The binder covered a largely helical surface of a DUF86 domain-containing protein from Micrococcales, where a patch of aromatic and methionine side chains lay among acidic residues and arginines.

Target sequence: MTGAEALAARYGERAVQSLRDLVTHCETAARLVARGRQAYDADEMLFHAAKSIIARAGECVDRLDKAGTGLPGDHPELELRQLKDARNFVTHTYDRVDPSMVWDMLAIDLPRVATRVREILTRGDQA

The starting design, a minibinder of 63 residues, laid two helices across this surface: SAKAEQIEYFEKQLGMLAERLEDLIERFARDPGSEELQAKIEEVQERMADVKRRFRDFLKRNQ

In silico complex, binder last:
Amino acid sequence: MTGAEALAARYGERAVQSLRDLVTHCETAARLVARGRQAYDADEMLFHAAKSIIARAGECVDRLDKAGTGLPGDHPELELRQLKDARNFVTHTYDRVDPSMVWDMLAIDLPRVATRVREILTRGDQA
Amino acid sequence: SAKAEQIEYFEKQLGMLAERLEDLIERFARDPGSEELQAKIEEVQERMADVKRRFRDFLKRNQ
């Protein structure tokens, strides 16, 4: 049984899809980060795109919370609560947020989340 | 202010990691031979160090 099958059995297929969607958004972030910090600093549209990606990632966590499965609490190693908090912060402060903080969210936090989510989708293990 | 909101963000992120660290330490006290719990504790400590570094860098940018 794959990790994804084990998670689907415990939390439902929609929860697994939310995790896959989250990884997809993290991959979009990786493409933005690959443009480099200089490009990001020079192009306000990349800053807005970064904030949008974080919003989309946070929506995936909202879906997990709304499903009522308990997955975010069962897997604190994914730091989904922290990701939702980061999304709430970015959307609240929007134009006033330090662009360096948003860059670090995309360059450090989202890759870590993607790695952890891929691991549980592969193994199904508790962290 | 925007600076105050950003400081609050870092403090809240550190608070959530501190909560997790406290839970892991309590669990480790009940199972002190657990290499798995030890590894998780070290991971959270490293995560907190990273957030503290980013917080320090933010404060330097906004002196």
């Amino acid at each position: 049984m794959t990790g994804a099958e084990a998670l689907a059995a415990r939390y439902g297929e929609r929860a697994v899809q939310s995790l896959r969607d989250l990884v997809t958004h993290c991959e979009t972030a990786a493409r933005l980060v690959a443009r480099g910090r200089q490009a990001y600093d020079a192009d306000e549209m990349l800053f807005h795109a970064a904030k949008s990606i974080i919003a989309r990632a946070g929506e995936c966590v909202d879906r997990l919370d709304k499903a009522g499965t308990g997955l975010p609490g069962d897997h604190p190693e994914l730091e989904l609560r922290q990701l939702k908090d980061a999304r709430n912060f970015v959307t609240h402060t929007y134009d006033r947020v330090d662009p360096s903080m948003v860059w670090d969210m995309l360059a450090i936090d989202l890759p870590r989340v993607a790695t952890r989510v891929r691991e549980i989708l592969t193994r199904g293990d508790q962290a | 202010s925007a600076k105050a909101e950003q400081i609050e963000y870092f403090e809240k992120q550190l608070g959530m990691l501190a909560e997790r660290l406290e839970d892991l330490i309590e669990r480790f006290a009940r199972d002190p031979g657990s290499e798995e719990l030890q590894a998780k504790i070290e991971e959270v400590q490293e995560r907190m160090a990273d957030v503290k570094r980013r917080f320090r860098d933010f404060l330097k940018r906004n002196q």

All structures and effects on binding described here were computed, so they are plausible estimates and not measurements. Each round mutated the best design so far, called the reference, which was replaced only when a variant improved on it.

## Round 1: E5L+Q6H

In the prediction, the E5L+Q6H variant looked like a better binder than the starting design. On the first helix, L5 rested against target H92, giving up the glutamate's contact with T93 and salt bridge to R96. H6 kept the glutamine's packing against target F89 and M101 and its hydrogen bond to the D98 backbone, and also reached V97. Better packing may have outweighed the lost salt bridge, although neither mutation could be credited alone. Both were carried forward.

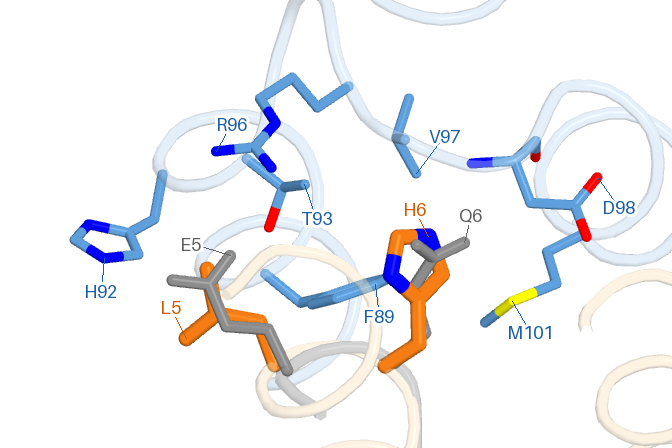
E5L+Q6H near target F89, H92, R96, V97 and D98, with old side chains gray, new ones orange and target residues blue. Each close-up shows one of several predicted models, with close polar atoms joined by dashes; the text follows the consensus of the predictions, so the two can differ.

## Round 2: M16A+R47Q

On this prediction, M16A+R47Q would make binding far weaker. Binder M16 had spanned target R81, Q82 and D85, whereas alanine reached only Q82, and binder Q13 lost its hydrogen bond to D85. On the second helix, Q47 replaced a salt bridge to target E79 with hydrogen bonds to E79 and R116. Either reduced packing or the lost charge pair could have been responsible.

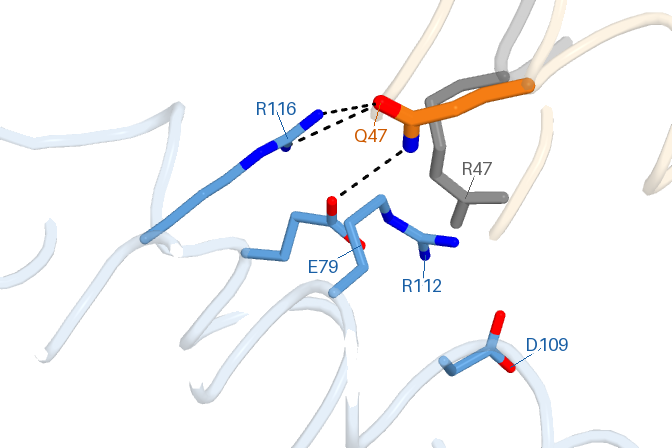
R47Q beside target E79, D109, R112 and R116.

## Round 3: R61Q

Versus the reference, R61Q was predicted to be the weaker binder. Near the end of the second helix, R61 had formed a salt bridge with target D98, which glutamine only grazed. Binder F58 also lost contact with target M101, suggesting that the charge pair held this end of the helix in place.

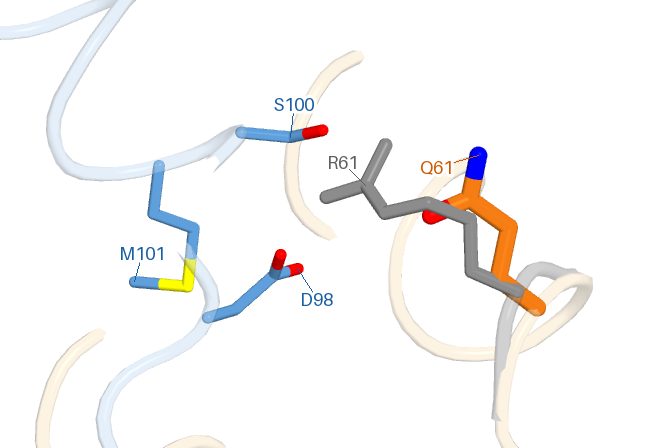
R61Q beside target D98, S100 and M101.

## Round 4: E36R

The E36R variant was expected to bind on par with the reference. On the second helix, glutamate had brushed target A127, and arginine brushed Q126 and A127. Such glancing contact with the target's tail probably left charge unimportant.

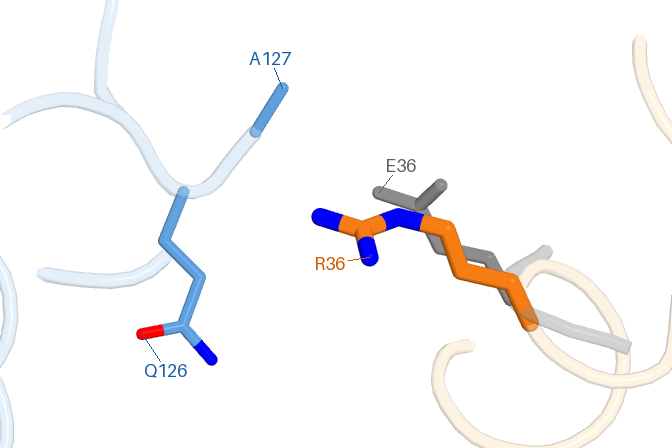
E36R near target Q126 and A127.

## Round 5: M16S+R47Q

As modelled, M16S+R47Q looked like a much worse binder than the reference. Serine, like alanine, touched only target Q82, and Q47 again traded the salt bridge with target E79 for hydrogen bonds. The bond from binder Q13 to target D85 disappeared again too. Because R47Q accompanied both small side chains, the two positions' contributions remained unresolved.

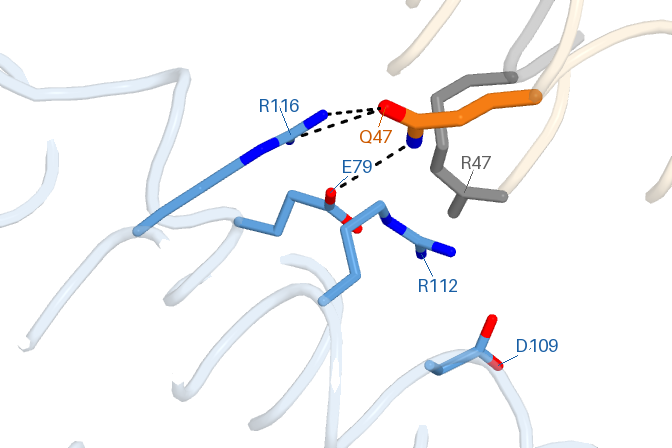
R47Q with target E79, D109, R112 and R116.

## Round 6: E43D

By this calculation, E43D would strengthen binding. On the second helix, E43 had paired with target R116 in the starting design but had no stable partner in the reference. Aspartate formed salt bridges with both R112 and R116. The shorter, less flexible side chain apparently placed the same charge better, and the mutation joined the reference.

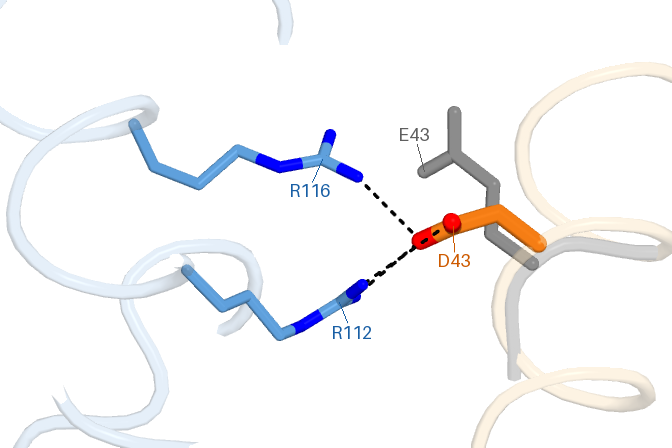
E43D beside target R112 and R116.

## Round 7: H6F+Q13I

Against the updated reference, H6F+Q13I was predicted to be much the weaker binder. F6 retained the histidine's packing and added target T93, but could not hydrogen-bond to the D98 backbone. I13 still touched target Q82 but lost the glutamine's hydrogen bonds to the Q82 backbone and to D85. Nonpolar contact seemed a poor substitute for these bonds at one or both sites.

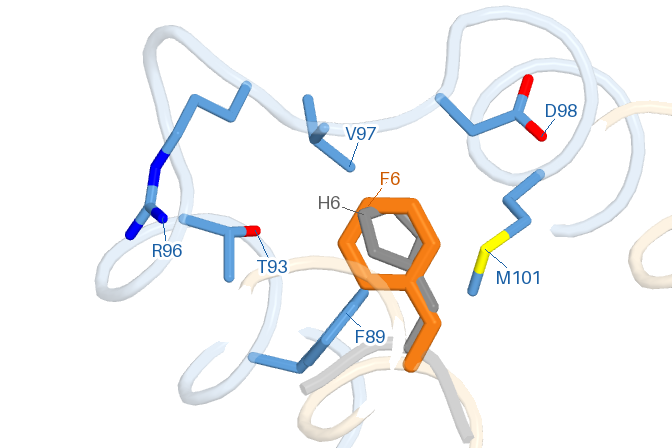
H6F among target F89, T93, V97, D98 and M101.

## Round 8: R30A

R30A was expected to show binding comparable to the reference. Neither side chain at this first-helix position made lasting contact with the target, which probably explained the indifference.

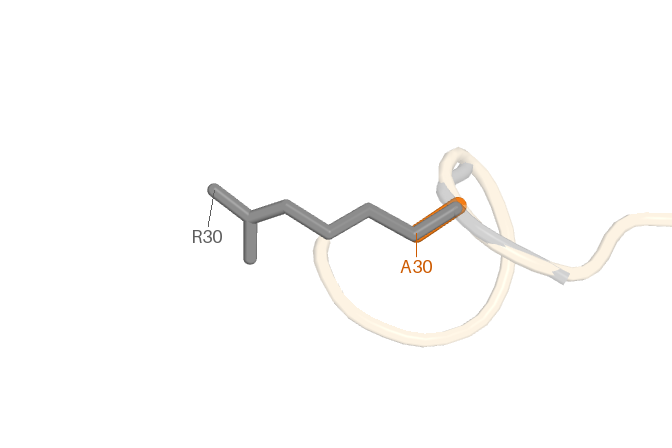
R30A, with no target residue close enough to be drawn.

## Round 9: S1Q+Y9W

The S1Q+Y9W variant looked, in the model, like a worse binder than the reference. Q1 lost the serine's faint contact with target R96. W9 occupied the tyrosine's site on target A86, F89, M101 and M105 and added a hydrogen bond to D85. However, binder Q13 lost its bond to the target Q82 backbone, and binder M16 came away from R81 and D85. The larger ring may have disturbed its neighbours, though it was not tested alone.

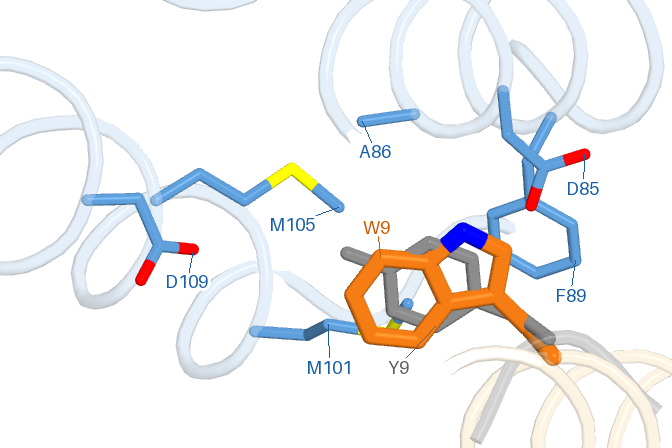
Y9W among target D85, A86, F89, M101 and M105.

## Round 10: K12N+M16F

On this prediction, K12N+M16F would leave binding essentially unchanged. N12 gave up the lysine's salt bridge to target D85, while F16 covered target R81, Q82 and D85 as methionine had. Either both mutations were tolerated, or a gain from one offset a loss from the other.

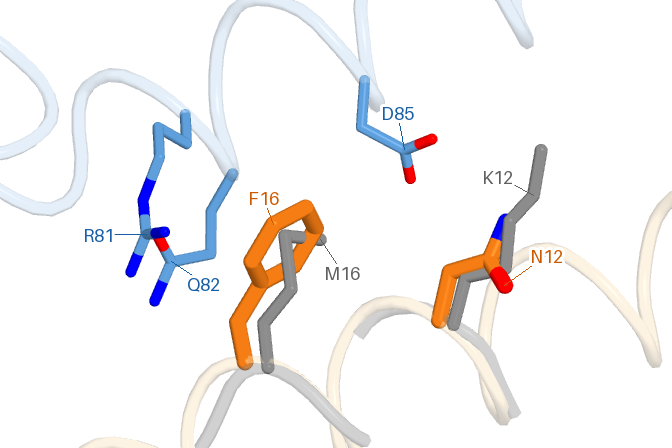
K12N+M16F beside target R81, Q82 and D85.

## Round 11: D50G

Versus the reference, D50G was computed to be about as good a binder. Glycine removed a negative charge from the second helix near target D109, but binder R47 and R54 lost packing against target E79 and I108, respectively. Those losses, or glycine's low helix propensity, may have cancelled any relief of repulsion.

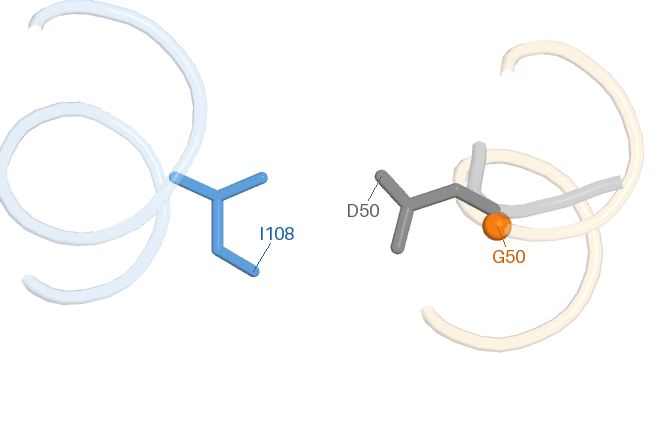
D50G near target I108.

## Round 12: F10Y+R54Y

F10Y+R54Y was expected to bind far more weakly than the reference. Y10 lay against target M101 just as phenylalanine had. Y54 kept contact with target I108 but lost the arginine's salt bridges to D104 and D109. Removing the partner of these acids was the likelier cause, although a cost from the new hydroxyl at position 10 could not be excluded.

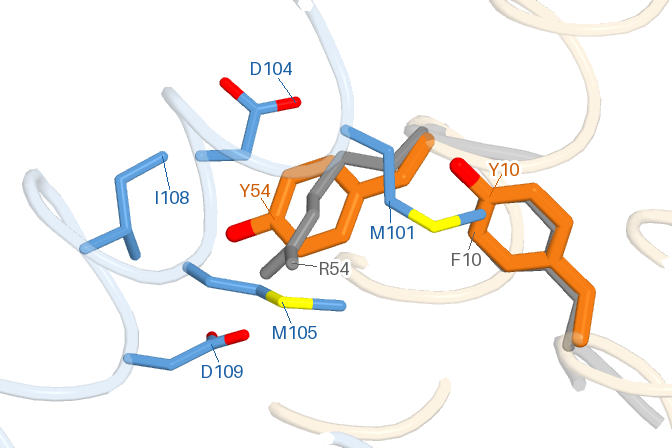
F10Y+R54Y near target M101, D104, I108 and D109.

## Round 13: Y9K

In the prediction, Y9K looked like a far worse binder than the reference. The variant could not be placed reliably on the target, so its contacts were unknown. Tyrosine had lain on target A86, F89, M101 and M105, a nonpolar patch where burying a charge would presumably be costly.

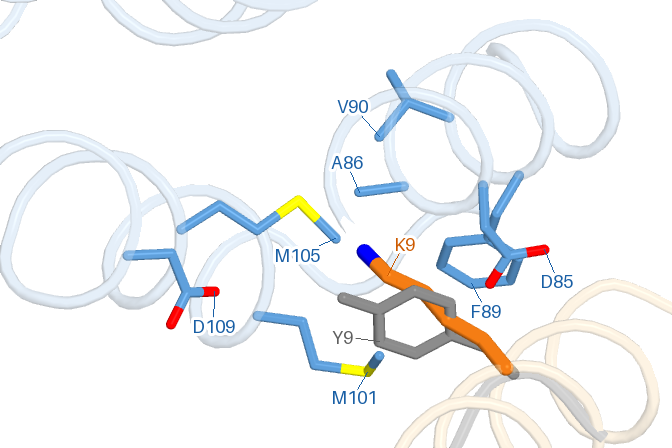
Y9K laid onto the reference's pose, near target A86, F89, M101 and M105.

## Round 14: Y9L

As computed, Y9L would weaken binding. Leucine touched target D85, F89 and M101 but missed A86 and M105, and binder Q13 and M16 both lost contact with D85. It fared better than lysine, yet apparently lacked the reach of the tyrosine ring.

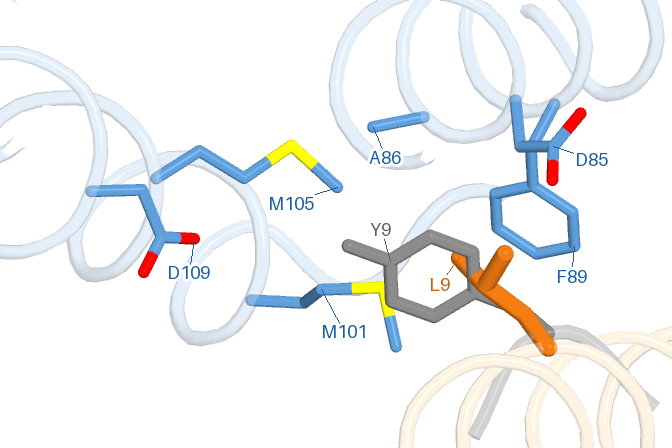
Y9L among target D85, A86, F89, M101 and M105.

## Round 15: M16L

Compared with the reference, M16L was predicted to be a roughly equal binder. Leucine retained packing against target R81 and Q82 while losing D85. Together with the phenylalanine variant, this suggested that several bulky nonpolar side chains could serve here.

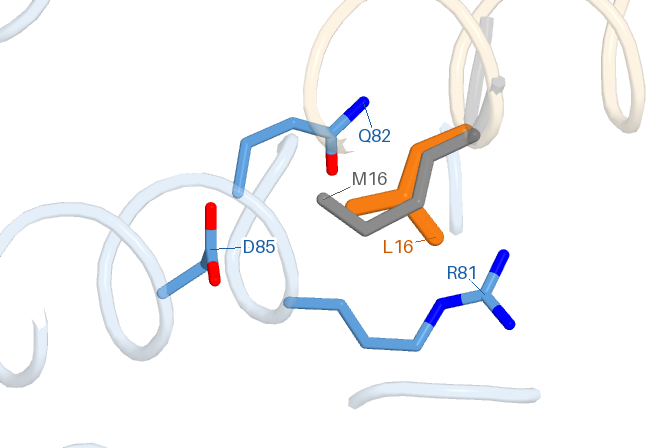
M16L beside target R81, Q82 and D85.

## Round 16: R20L

The R20L variant was expected to show much weaker binding than the reference. On the first helix, R20 had lain against target P76 and E77, while leucine reached only P76. Binder R54 also lost its salt bridge to target D104. A positive charge near E77 may have mattered, but the local contacts did not fully explain so large a loss.

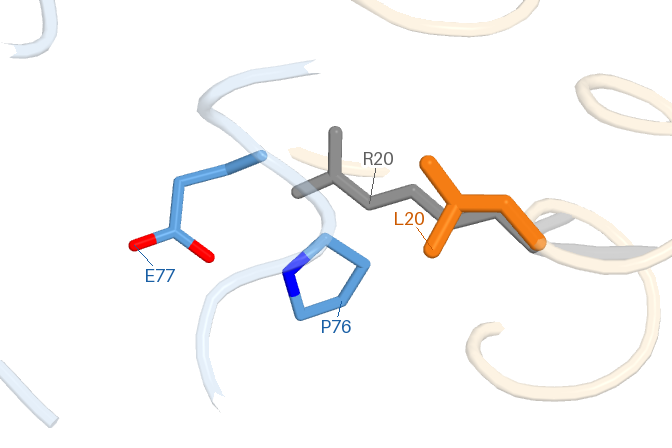
R20L beside target P76 and E77.

## Round 17: E36R

Tried again with D43 present, E36R looked neither better nor worse than the reference in the model. A marginal contact with target Q126 gave way to one with A127, consistent with a position at the rim of the interface.

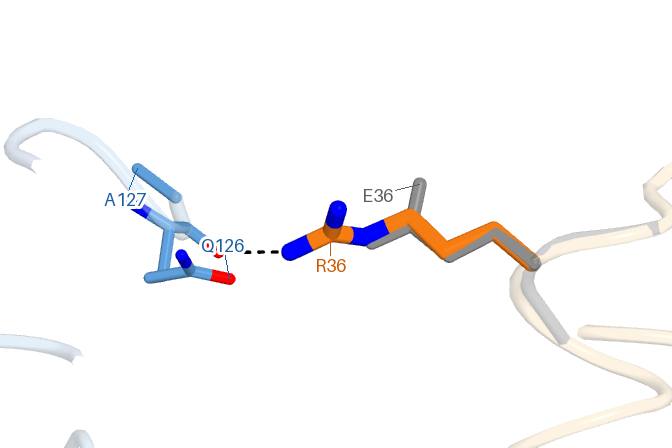
E36R beside target Q126 and A127.

## Round 18: L5M

On this prediction, L5M would make no appreciable difference to binding. Methionine rested on target T93 where leucine had touched H92, apparently an even exchange, and leucine was retained.

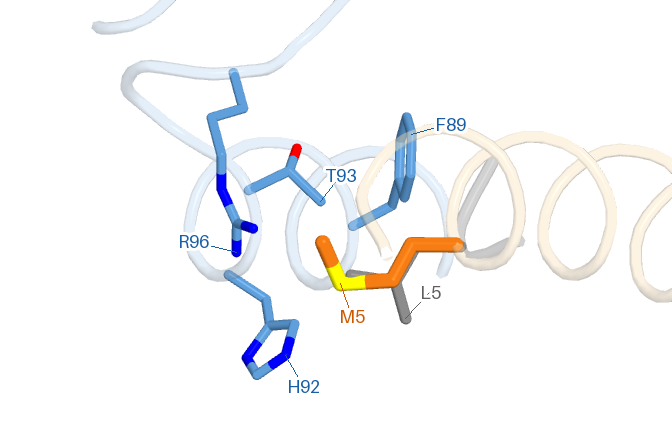
L5M near target F89, H92, T93 and R96.

## The resulting design

The best design carried E5L+Q6H+E43D, had a confidently modelled interface and was predicted to bind better than the start: SAKALHIEYFEKQLGMLAERLEDLIERFARDPGSEELQAKIEDVQERMADVKRRFRDFLKRNQ

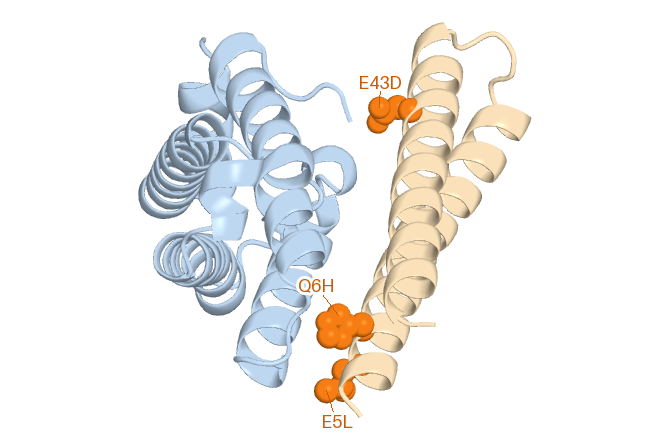
The final complex, with the target pale blue, the binder pale orange and the side chains of E5L+Q6H+E43D as orange spheres.

On the binder's first helix, the predictions favored tyrosine at position 9, covering target A86, F89, M101 and M105. Around it, they favored hydrogen-bonding side chains, H6 for the target D98 backbone and Q13 for target Q82 and D85, and nonpolar bulk at position 16, although these preferences rested largely on paired mutations. Leucine or methionine served at position 5, and arginine was strongly preferred to leucine at position 20, beside target E77.

On the second helix, the predictions favored complementary charges: D43 against target R112 and R116, R61 against target D98 and, less certainly, R47 against target E79 and R54 against target D104 and D109. Binder positions 30, 36 and 50 tolerated the mutations tried. The changes to avoid, as modelled, were putting a charged or smaller side chain at position 9, exchanging hydrogen bonds for nonpolar contact, and removing the arginines that faced the target's acidic residues.